# Designing a nanobody against AmpD, one step at a time

The target is AmpD, 1,6-anhydro-N-acetylmuramyl-L-alanine amidase, and the binder is a nanobody.

Target sequence: MQTAPQFQVVDGQLLGARQVASPNFNQRPENTEIQLIVIHNISLPPSQFGGGYIEQFFQNQLDWSAHPYFKTIEGMQVSTHLLILRTGEVLQFVNFKDRAWHAGRSSYLGKIECNDYSIGIELEGSDDQEFEHVQYNVLAQVVATLQKAYPKTSQHLAGHSDIAPNRKTDPGPHFRWDDFRTQLHKQKQ

Starting nanobody: DVQLVESGGGSVQAGGSLRLSCAASGKISGGYSVGWFRQAPGKEREGVAAGLGPFDLPYYADSVKGRFTVSLDNAENTVYLQMNSLKPEDTALYYCAAVFTNDDTVVEPDEYDYWGQGTQVTVSS

The two are predicted to dock like this:
Amino acid sequence: MQTAPQFQVVDGQLLGARQVASPNFNQRPENTEIQLIVIHNISLPPSQFGGGYIEQFFQNQLDWSAHPYFKTIEGMQVSTHLLILRTGEVLQFVNFKDRAWHAGRSSYLGKIECNDYSIGIELEGSDDQEFEHVQYNVLAQVVATLQKAYPKTSQHLAGHSDIAPNRKTDPGPHFRWDDFRTQLHKQKQ
Amino acid sequence: DVQLVESGGGSVQAGGSLRLSCAASGKISGGYSVGWFRQAPGKEREGVAAGLGPFDLPYYADSVKGRFTVSLDNAENTVYLQMNSLKPEDTALYYCAAVFTNDDTVVEPDEYDYWGQGTQVTVSS
């Protein structure tokens, strides 16, 4: 029992995550290797959690009449590979072999179009609040699993704000990068 | 299928203010990048301000930061450019523009699909 990992990558799926298929994806360019992991935050409505609206949004099933803010995002077709809720539950929307629509206009070390070669991970959270301790623990486990499956990501972690500076702020000032990296190194031992 | 009509241009002395309006005929919520551009005589069209996307920071050109503000009235489907502390070098034909980018704010004029016909702003010294 205690020798089995909580998460495992099989055929581009994360075992241990709830599978919630999004239509918002396409193919990665031919011969593209996964080389980057990008960390985001998201909350719907802004700074509110637990309503199930994020998964509805990534499936093009958001009832935009359920909150005044949702009218502002009507018509957007976006996704991520993974979402980690405040509870630590992990949802997967897009197979890792496929191109999720999470980064937008972006660049990492001079290479544009980060959607082409990255895995996107959303943390349920906001720029104005701390993330939950369980989210850091689960994120470290997930990222360690992904870096083992896709070794070219081992030295390439970025926030959305790092790959789209001046446009994006997430995962925001409350995401404690040093604590996360410490937990990640522990997972790899 | 978006049509844009600018208004609010005119003449003002340096130090004055103007508010430009851009009325849209189609819905420009969700996934649109909306921007203000200007073209002075003998110069290329340049981005002034952009970014009404819900997940993006607004963009302002360095020459207008702190003086100009963009906003959206969703109920009226109208975008505004508030221009304060106007200078003679702000004299130009001002355009609003829109493009569906899904999750981007863009600043380059050649990336925009829908354009208004422009409104003249003249700032005298």

Every structure and outcome below is computed, not measured: each verdict compares how a structure prediction model scores the interfaces, with residues numbered straight along each chain.

## The binder's loops against target residues 72–76, R105 and R167

Step 1 is G31->A + V106->E. In the baseline, G31 (CDR1) brushes target M76 and V106 (CDR3) brushes target R105. With both mutations installed, the nanobody is predicted to prove a far inferior binder. E106 does form a salt bridge with R105, but S29 loses its hydrogen bond to K71's backbone, and N102 loses its hydrogen bond and packing at Q77. Those losses may outweigh the new charge pairing. The baseline stays.

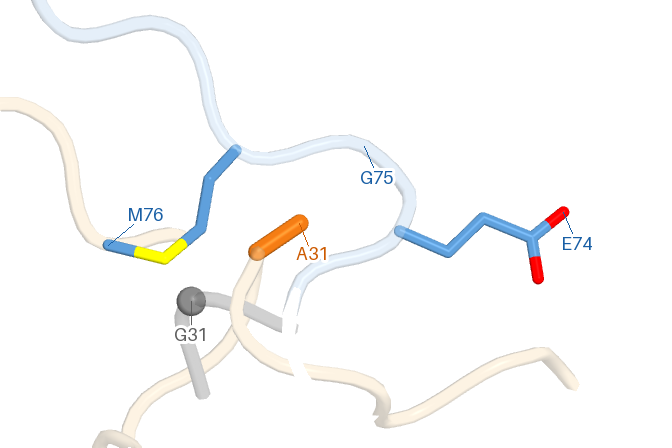
G31->A near target residues E74, G75 and M76, with the old side chain in gray, the new one in orange and the target in blue. Throughout, dashed lines are the polar contacts of just the one model drawn; the text goes by what most predictions agree on, which may be fewer bonds.

Step 2 moves to CDR2 with D56->Q + L57->D. D56 forms salt bridges with target R167 and K168, while L57 packs on R167 and T169 and pairs backbone to backbone with R167. The complex with this variant is modelled to bind much less tightly than the baseline. Its pose is too uncertain to read new contacts, but glutamine is neutral and cannot replace D56's salt bridges. The baseline stays.

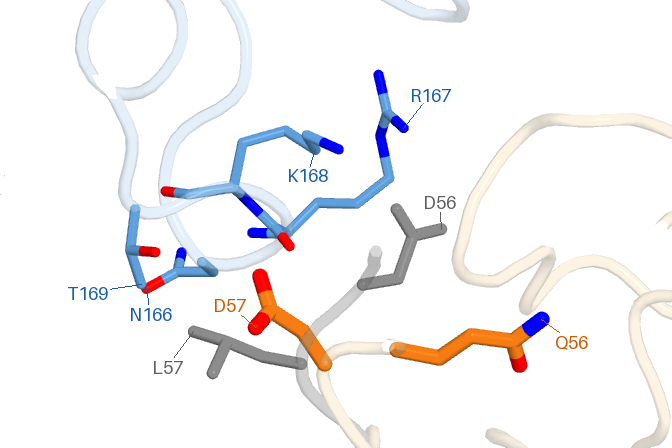
D56->Q and L57->D laid onto the earlier design's pose, near target N166, R167, K168 and T169.

Step 3 is G53->R + D104->G. G53 (CDR2) has no steady contact. D104 (CDR3) packs on target G104 and R105, hydrogen-bonds to R105's backbone and forms a salt bridge with R167. With the pair in place, the binder is predicted to outperform the baseline. R53 only grazes M76, G104 only grazes R105 and R167, and D103 gains a backbone pairing with R105. Since a salt bridge disappears, the contacts don't explain the gain. Both mutations are carried forward.

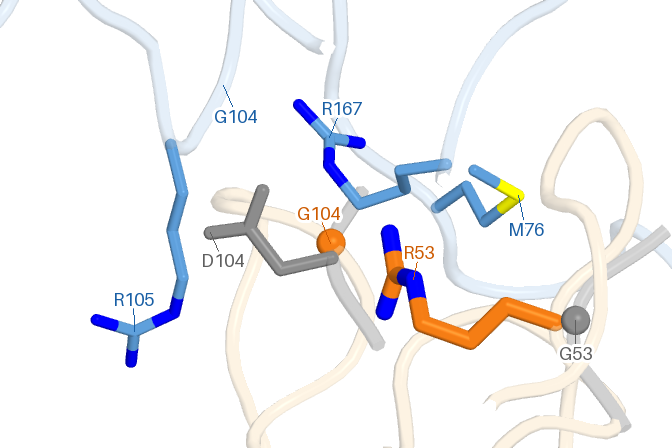
G53->R and D104->G near target M76, G104, R105 and R167.

Step 4 is P54->K + F100->I. P54 (CDR2) packs on target T72, I73 and M76, and F100 (CDR3) lightly touches G75. For P54->K + F100->I and binding to the target, the predicted direction is sharply downward. K54 still packs on T72 and I73 and reaches Y69, but leaves M76; I100 finds no lasting contact. A charged lysine may suit this largely greasy patch less well than proline. Neither mutation is kept.

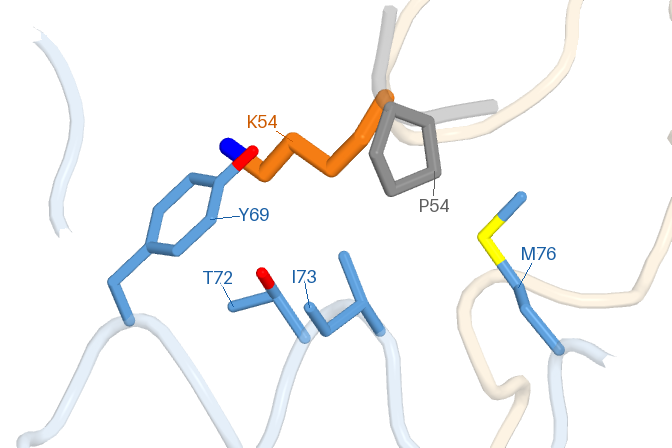
P54->K near target Y69, T72, I73 and M76.

Step 5 is G30->D + V106->D. G30 (CDR1) pairs backbone to backbone with target T72, and V106 again brushes R105. With these two installed, the nanobody is expected to prove a far inferior binder. The model doesn't settle on a trustworthy pose. Swapping glycine for a larger, charged residue may disturb the close backbone contact at T72. The baseline is unchanged.

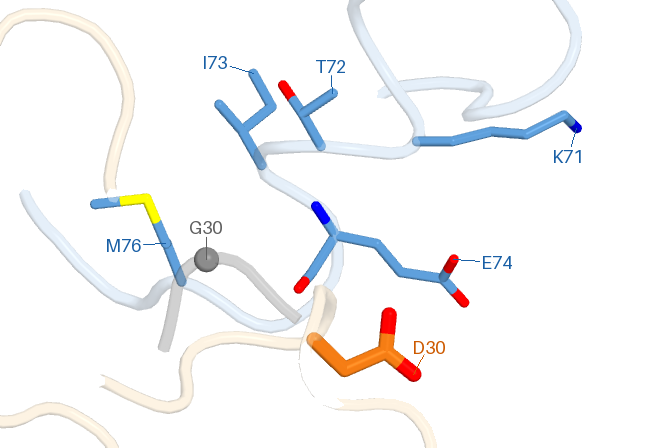
G30->D laid onto the earlier design's pose, near target K71, T72, I73, E74 and M76.

Step 6 is R53->G + L57->P. R53 grazes target M76; L57 packs on R167 and T169 and keeps its backbone pairing with R167. The complex with this variant is predicted to bind far less tightly than the baseline. No new contacts can be read with confidence. Proline has less backbone hydrogen-bonding capacity than leucine, which may weaken the pairing with R167. Both mutations are dropped.

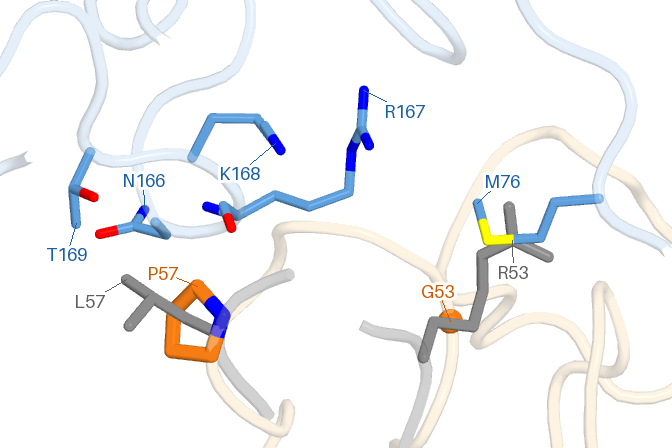
R53->G and L57->P laid onto the earlier design's pose, near target M76, N166, R167, K168 and T169.

## CDR3 beside target R105 and E113

Step 7 is a single mutation, T105->G. The binder's T105 lightly touches the target's R105 and R167. With T105->G in place, the binder is modelled to outperform the baseline. G105 now makes a hydrogen bond from its backbone to target R105, and N74, in the framework, packs on T72. Removing the side chain may let the backbone come closer. G105 is carried forward.

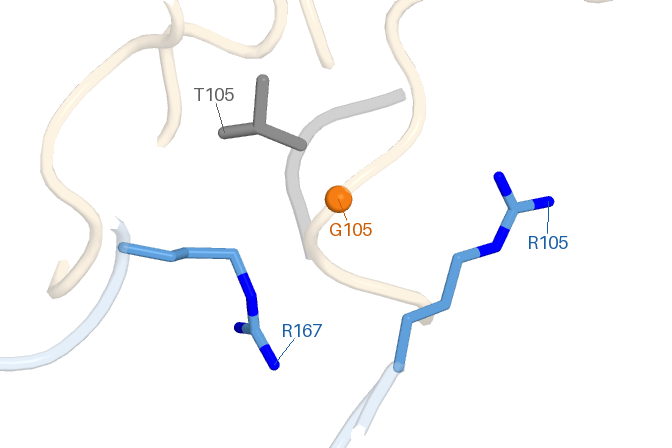
T105->G near target R105 and R167.

Step 8 is R53->S + D56->Q. R53 grazes target M76, and D56 holds its salt bridges with R167 and K168. For R53->S + D56->Q and binding to the target, the computed direction is steeply downward. The variant's placement is unreliable, so its contacts stay unknown. As in step 2, a neutral glutamine cannot make D56's salt bridges. The baseline stands.

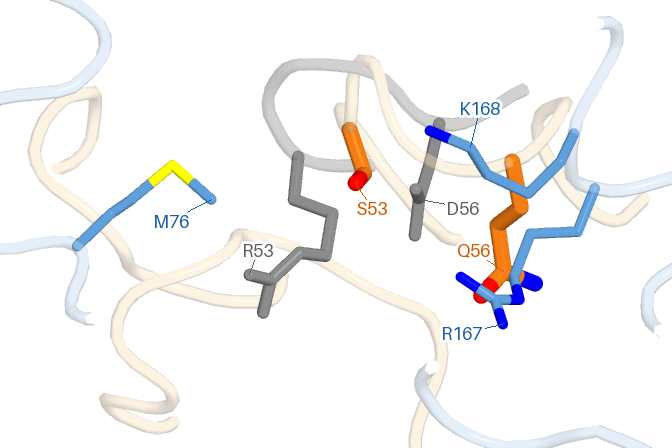
R53->S and D56->Q laid onto the earlier design's pose, near target M76, R167 and K168.

Step 9 is D103->Y + G104->S. In this baseline D103 has no steady contact, and the binder's G104 grazes target R105 and R167. With both installed, the nanobody is predicted to prove a superior binder. Y103 packs on target G104, R105 and E113, and hydrogen-bonds to E113 and to R105's backbone; S104 pairs backbone to backbone with R105. L57's packing on T169 and N102's hydrogen bond to Q77 are lost. Tyrosine, both aromatic and polar, plausibly suits this mixed surface. Both mutations are carried forward.

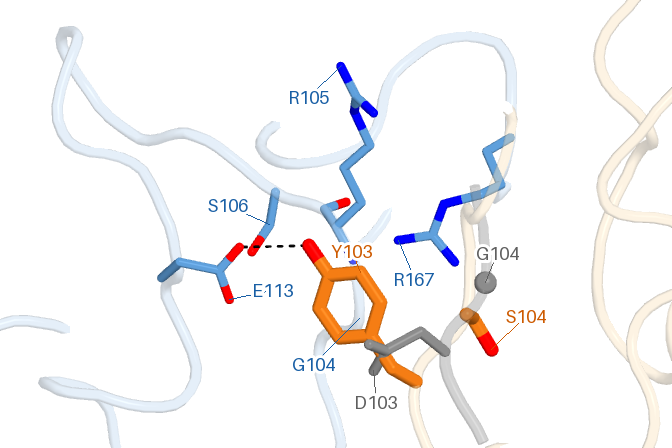
D103->Y and G104->S near target G104, R105, S106, E113 and R167.

Step 10 is N102->H + S104->N. N102 packs on target Q77 and W101, and S104 has its backbone pairing with R105. The complex with this variant is expected to bind less tightly than the baseline. Yet H102 keeps the packing and adds a hydrogen bond to Q77, and N104 keeps the backbone pairing, so the contacts don't explain the loss. Neither mutation is kept.

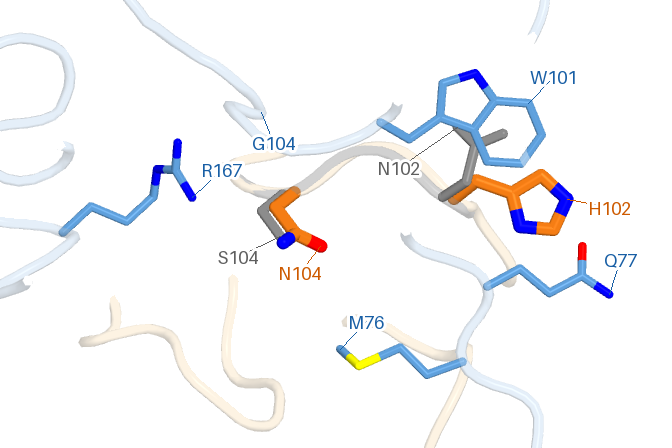
N102->H and S104->N near target M76, Q77, W101, G104 and R167.

Step 11 is L57->Y + Y103->D. L57 packs on target N166 and R167 and pairs with R167's backbone; Y103 has the contacts gained in step 9. With this pair in place, the binder is predicted to underperform the baseline by a wide margin. The pose is not dependable. Aspartate lacks the aromatic ring that Y103 lays on this surface, which may be part of the cost. The baseline stays.

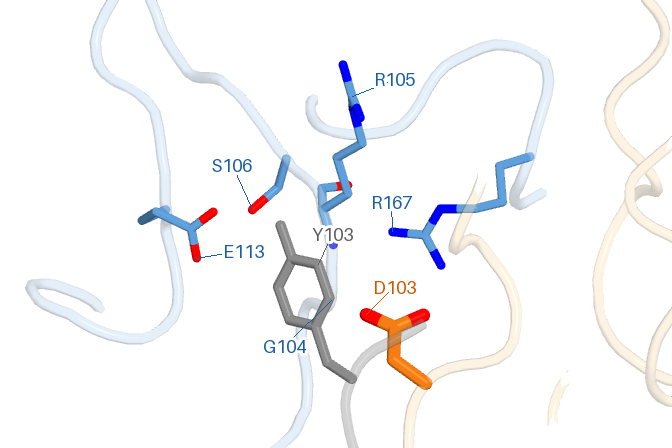
Y103->D laid onto the earlier design's pose, near target G104, R105, S106, E113 and R167.

Step 12 is Y103->A + G105->L. Y103 contacts target G104, R105 and E113, while the binder's G105 now just brushes R105 and R167. For Y103->A + G105->L and binding to the target, the predicted direction is strongly downward. No contacts can be assigned with confidence. Alanine is too small and nonpolar to replace tyrosine's packing and hydrogen bonds. Both mutations are dropped.

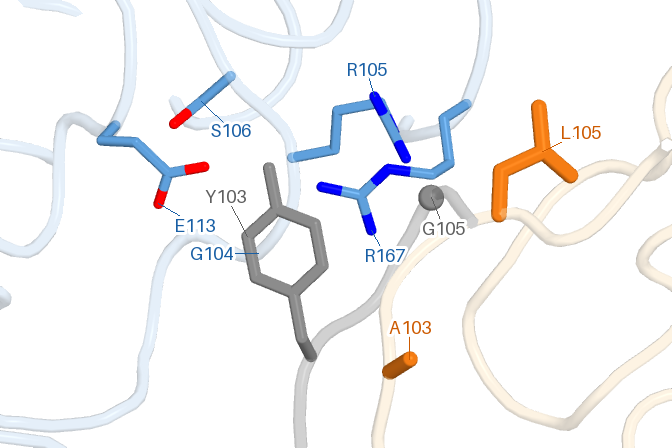
Y103->A and G105->L near target G104, R105, S106, E113 and R167.

Step 13 is S104->D alone. S104 pairs backbone to backbone with target R105. With the mutation installed, the nanobody is modelled to prove an inferior binder. D104 keeps that same pairing, so the contacts offer no explanation. S104 stays.

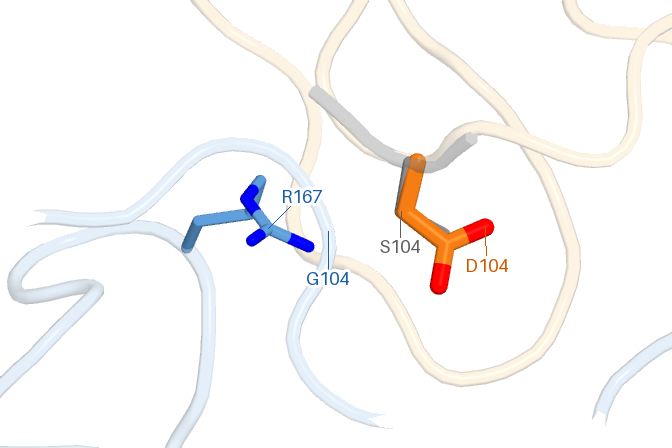
S104->D near target G104 and R167.

## CDR2, CDR1 and their CDR3 neighbors

Step 14 is F55->Y + N102->I. F55 (CDR2) packs on target L44, F57, I73 and M76, with a backbone hydrogen bond to K168; N102 packs on Q77 and W101. The complex with this variant is predicted to bind far less tightly than the baseline. Its pose can't be trusted in detail. Tyrosine's added hydroxyl may sit poorly among those greasy neighbors. The baseline is unchanged.

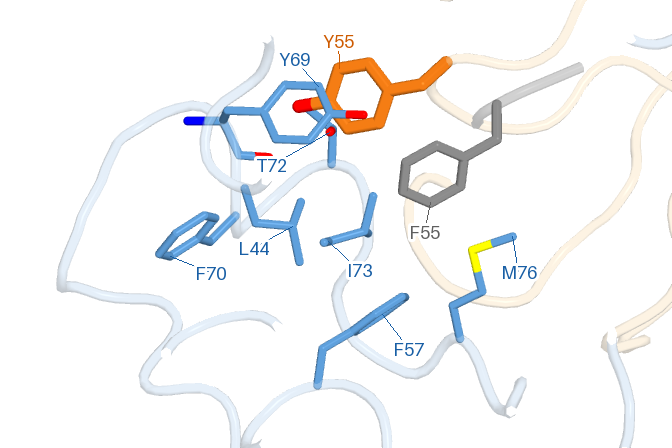
F55->Y laid onto the earlier design's pose, near target L44, F57, Y69, F70, T72, I73 and M76.

Step 15 is L57->G + S104->D. L57 packs on target N166 and R167 and pairs with R167's backbone, and S104 pairs with R105's. With both in place, the binder is expected to underperform the baseline badly. The new contacts are unclear. S104->D alone brought a smaller predicted loss in step 13, so losing leucine's side chain probably adds to the damage. Neither is kept.

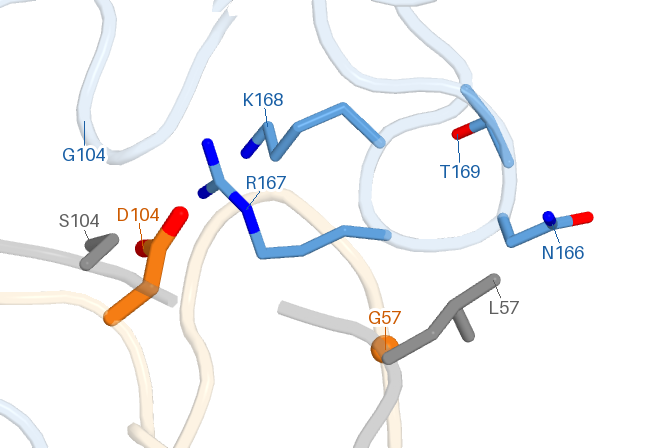
L57->G and S104->D laid onto the earlier design's pose, near target G104, N166, R167, K168 and T169.

Step 16 is D56->N + S104->Q. D56 makes salt bridges with target R167 and K168; S104 has its backbone pairing with R105. For D56->N + S104->Q and binding to the target, the modelled direction is steeply downward. No firm pose emerges. Asparagine, like glutamine, lacks the charge that D56 brings to two basic residues. The baseline stays.

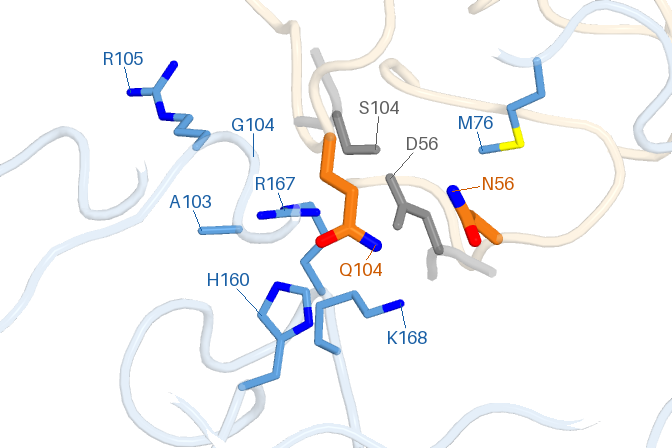
D56->N and S104->Q laid onto the earlier design's pose, near target M76, A103, G104, R105, H160, R167 and K168.

Step 17 is S29->Y + G105->T. S29 (CDR1) packs on target T72, and the binder's G105 brushes R105 and R167. With both installed, the nanobody is predicted to prove a far inferior binder. Y29 packs on K71 instead of T72, N74 leaves T72, and S104 trades its backbone pairing with R105 for a side-chain hydrogen bond to R105's backbone. G105->T reverses step 7, which may account for part of the loss. Neither mutation is kept.

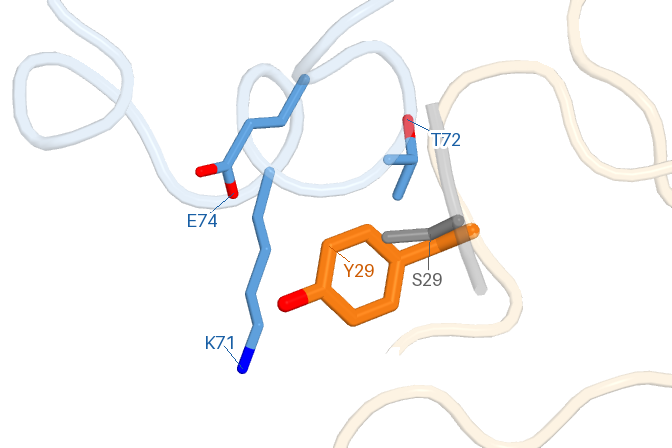
S29->Y near target K71, T72 and E74.

## The final design

The best design is the baseline from step 9. It differs from the start by G53->R, D103->Y, D104->S and T105->G, and is predicted to bind far better than the start.

Final nanobody: DVQLVESGGGSVQAGGSLRLSCAASGKISGGYSVGWFRQAPGKEREGVAAGLRPFDLPYYADSVKGRFTVSLDNAENTVYLQMNSLKPEDTALYYCAAVFTNYSGVVEPDEYDYWGQGTQVTVSS

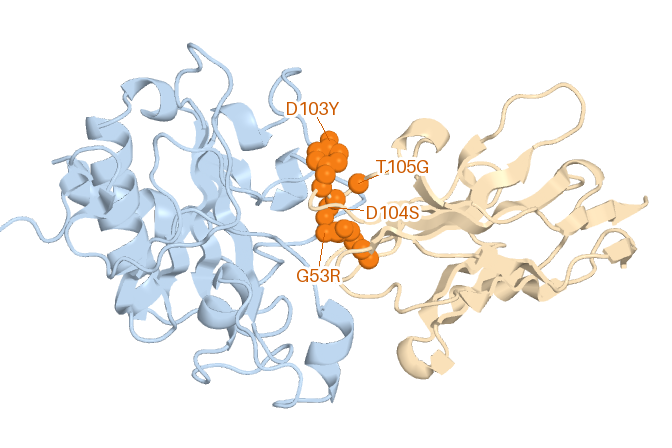
The whole final complex, with the target in pale blue, the binder in pale orange and the changed side chains as orange spheres.

## What this target wants from a binder

The predictions favor a CDR2 that combines charge and grease. Position 56 wants an acid facing target R167 and K168: both neutral amides fail there, though always alongside another mutation. Position 57 favors leucine, with D, P, Y and G all falling in pairs. Phenylalanine at 55 and proline at 54 suit the greasy patch around I73 and M76, each on the evidence of one paired trial. Arginine at 53 appears useful, but its contacts don't say why.

In CDR3, position 103 favors tyrosine, which can both pack and hydrogen-bond around R105 and E113; aspartate and alanine fare badly in pairs. Position 104 favors small serine: aspartate loses on its own, while asparagine and glutamine lose in company. Position 105 favors glycine, the clearest single gain. N102 is best left alone.

In CDR1, the predictions favor keeping S29, G30 and G31, again with doubt because every change there came with another. The broader caution is that an added contact isn't enough: an acid at 106 faces a basic arginine, yet both designs carrying one are predicted to be far worse.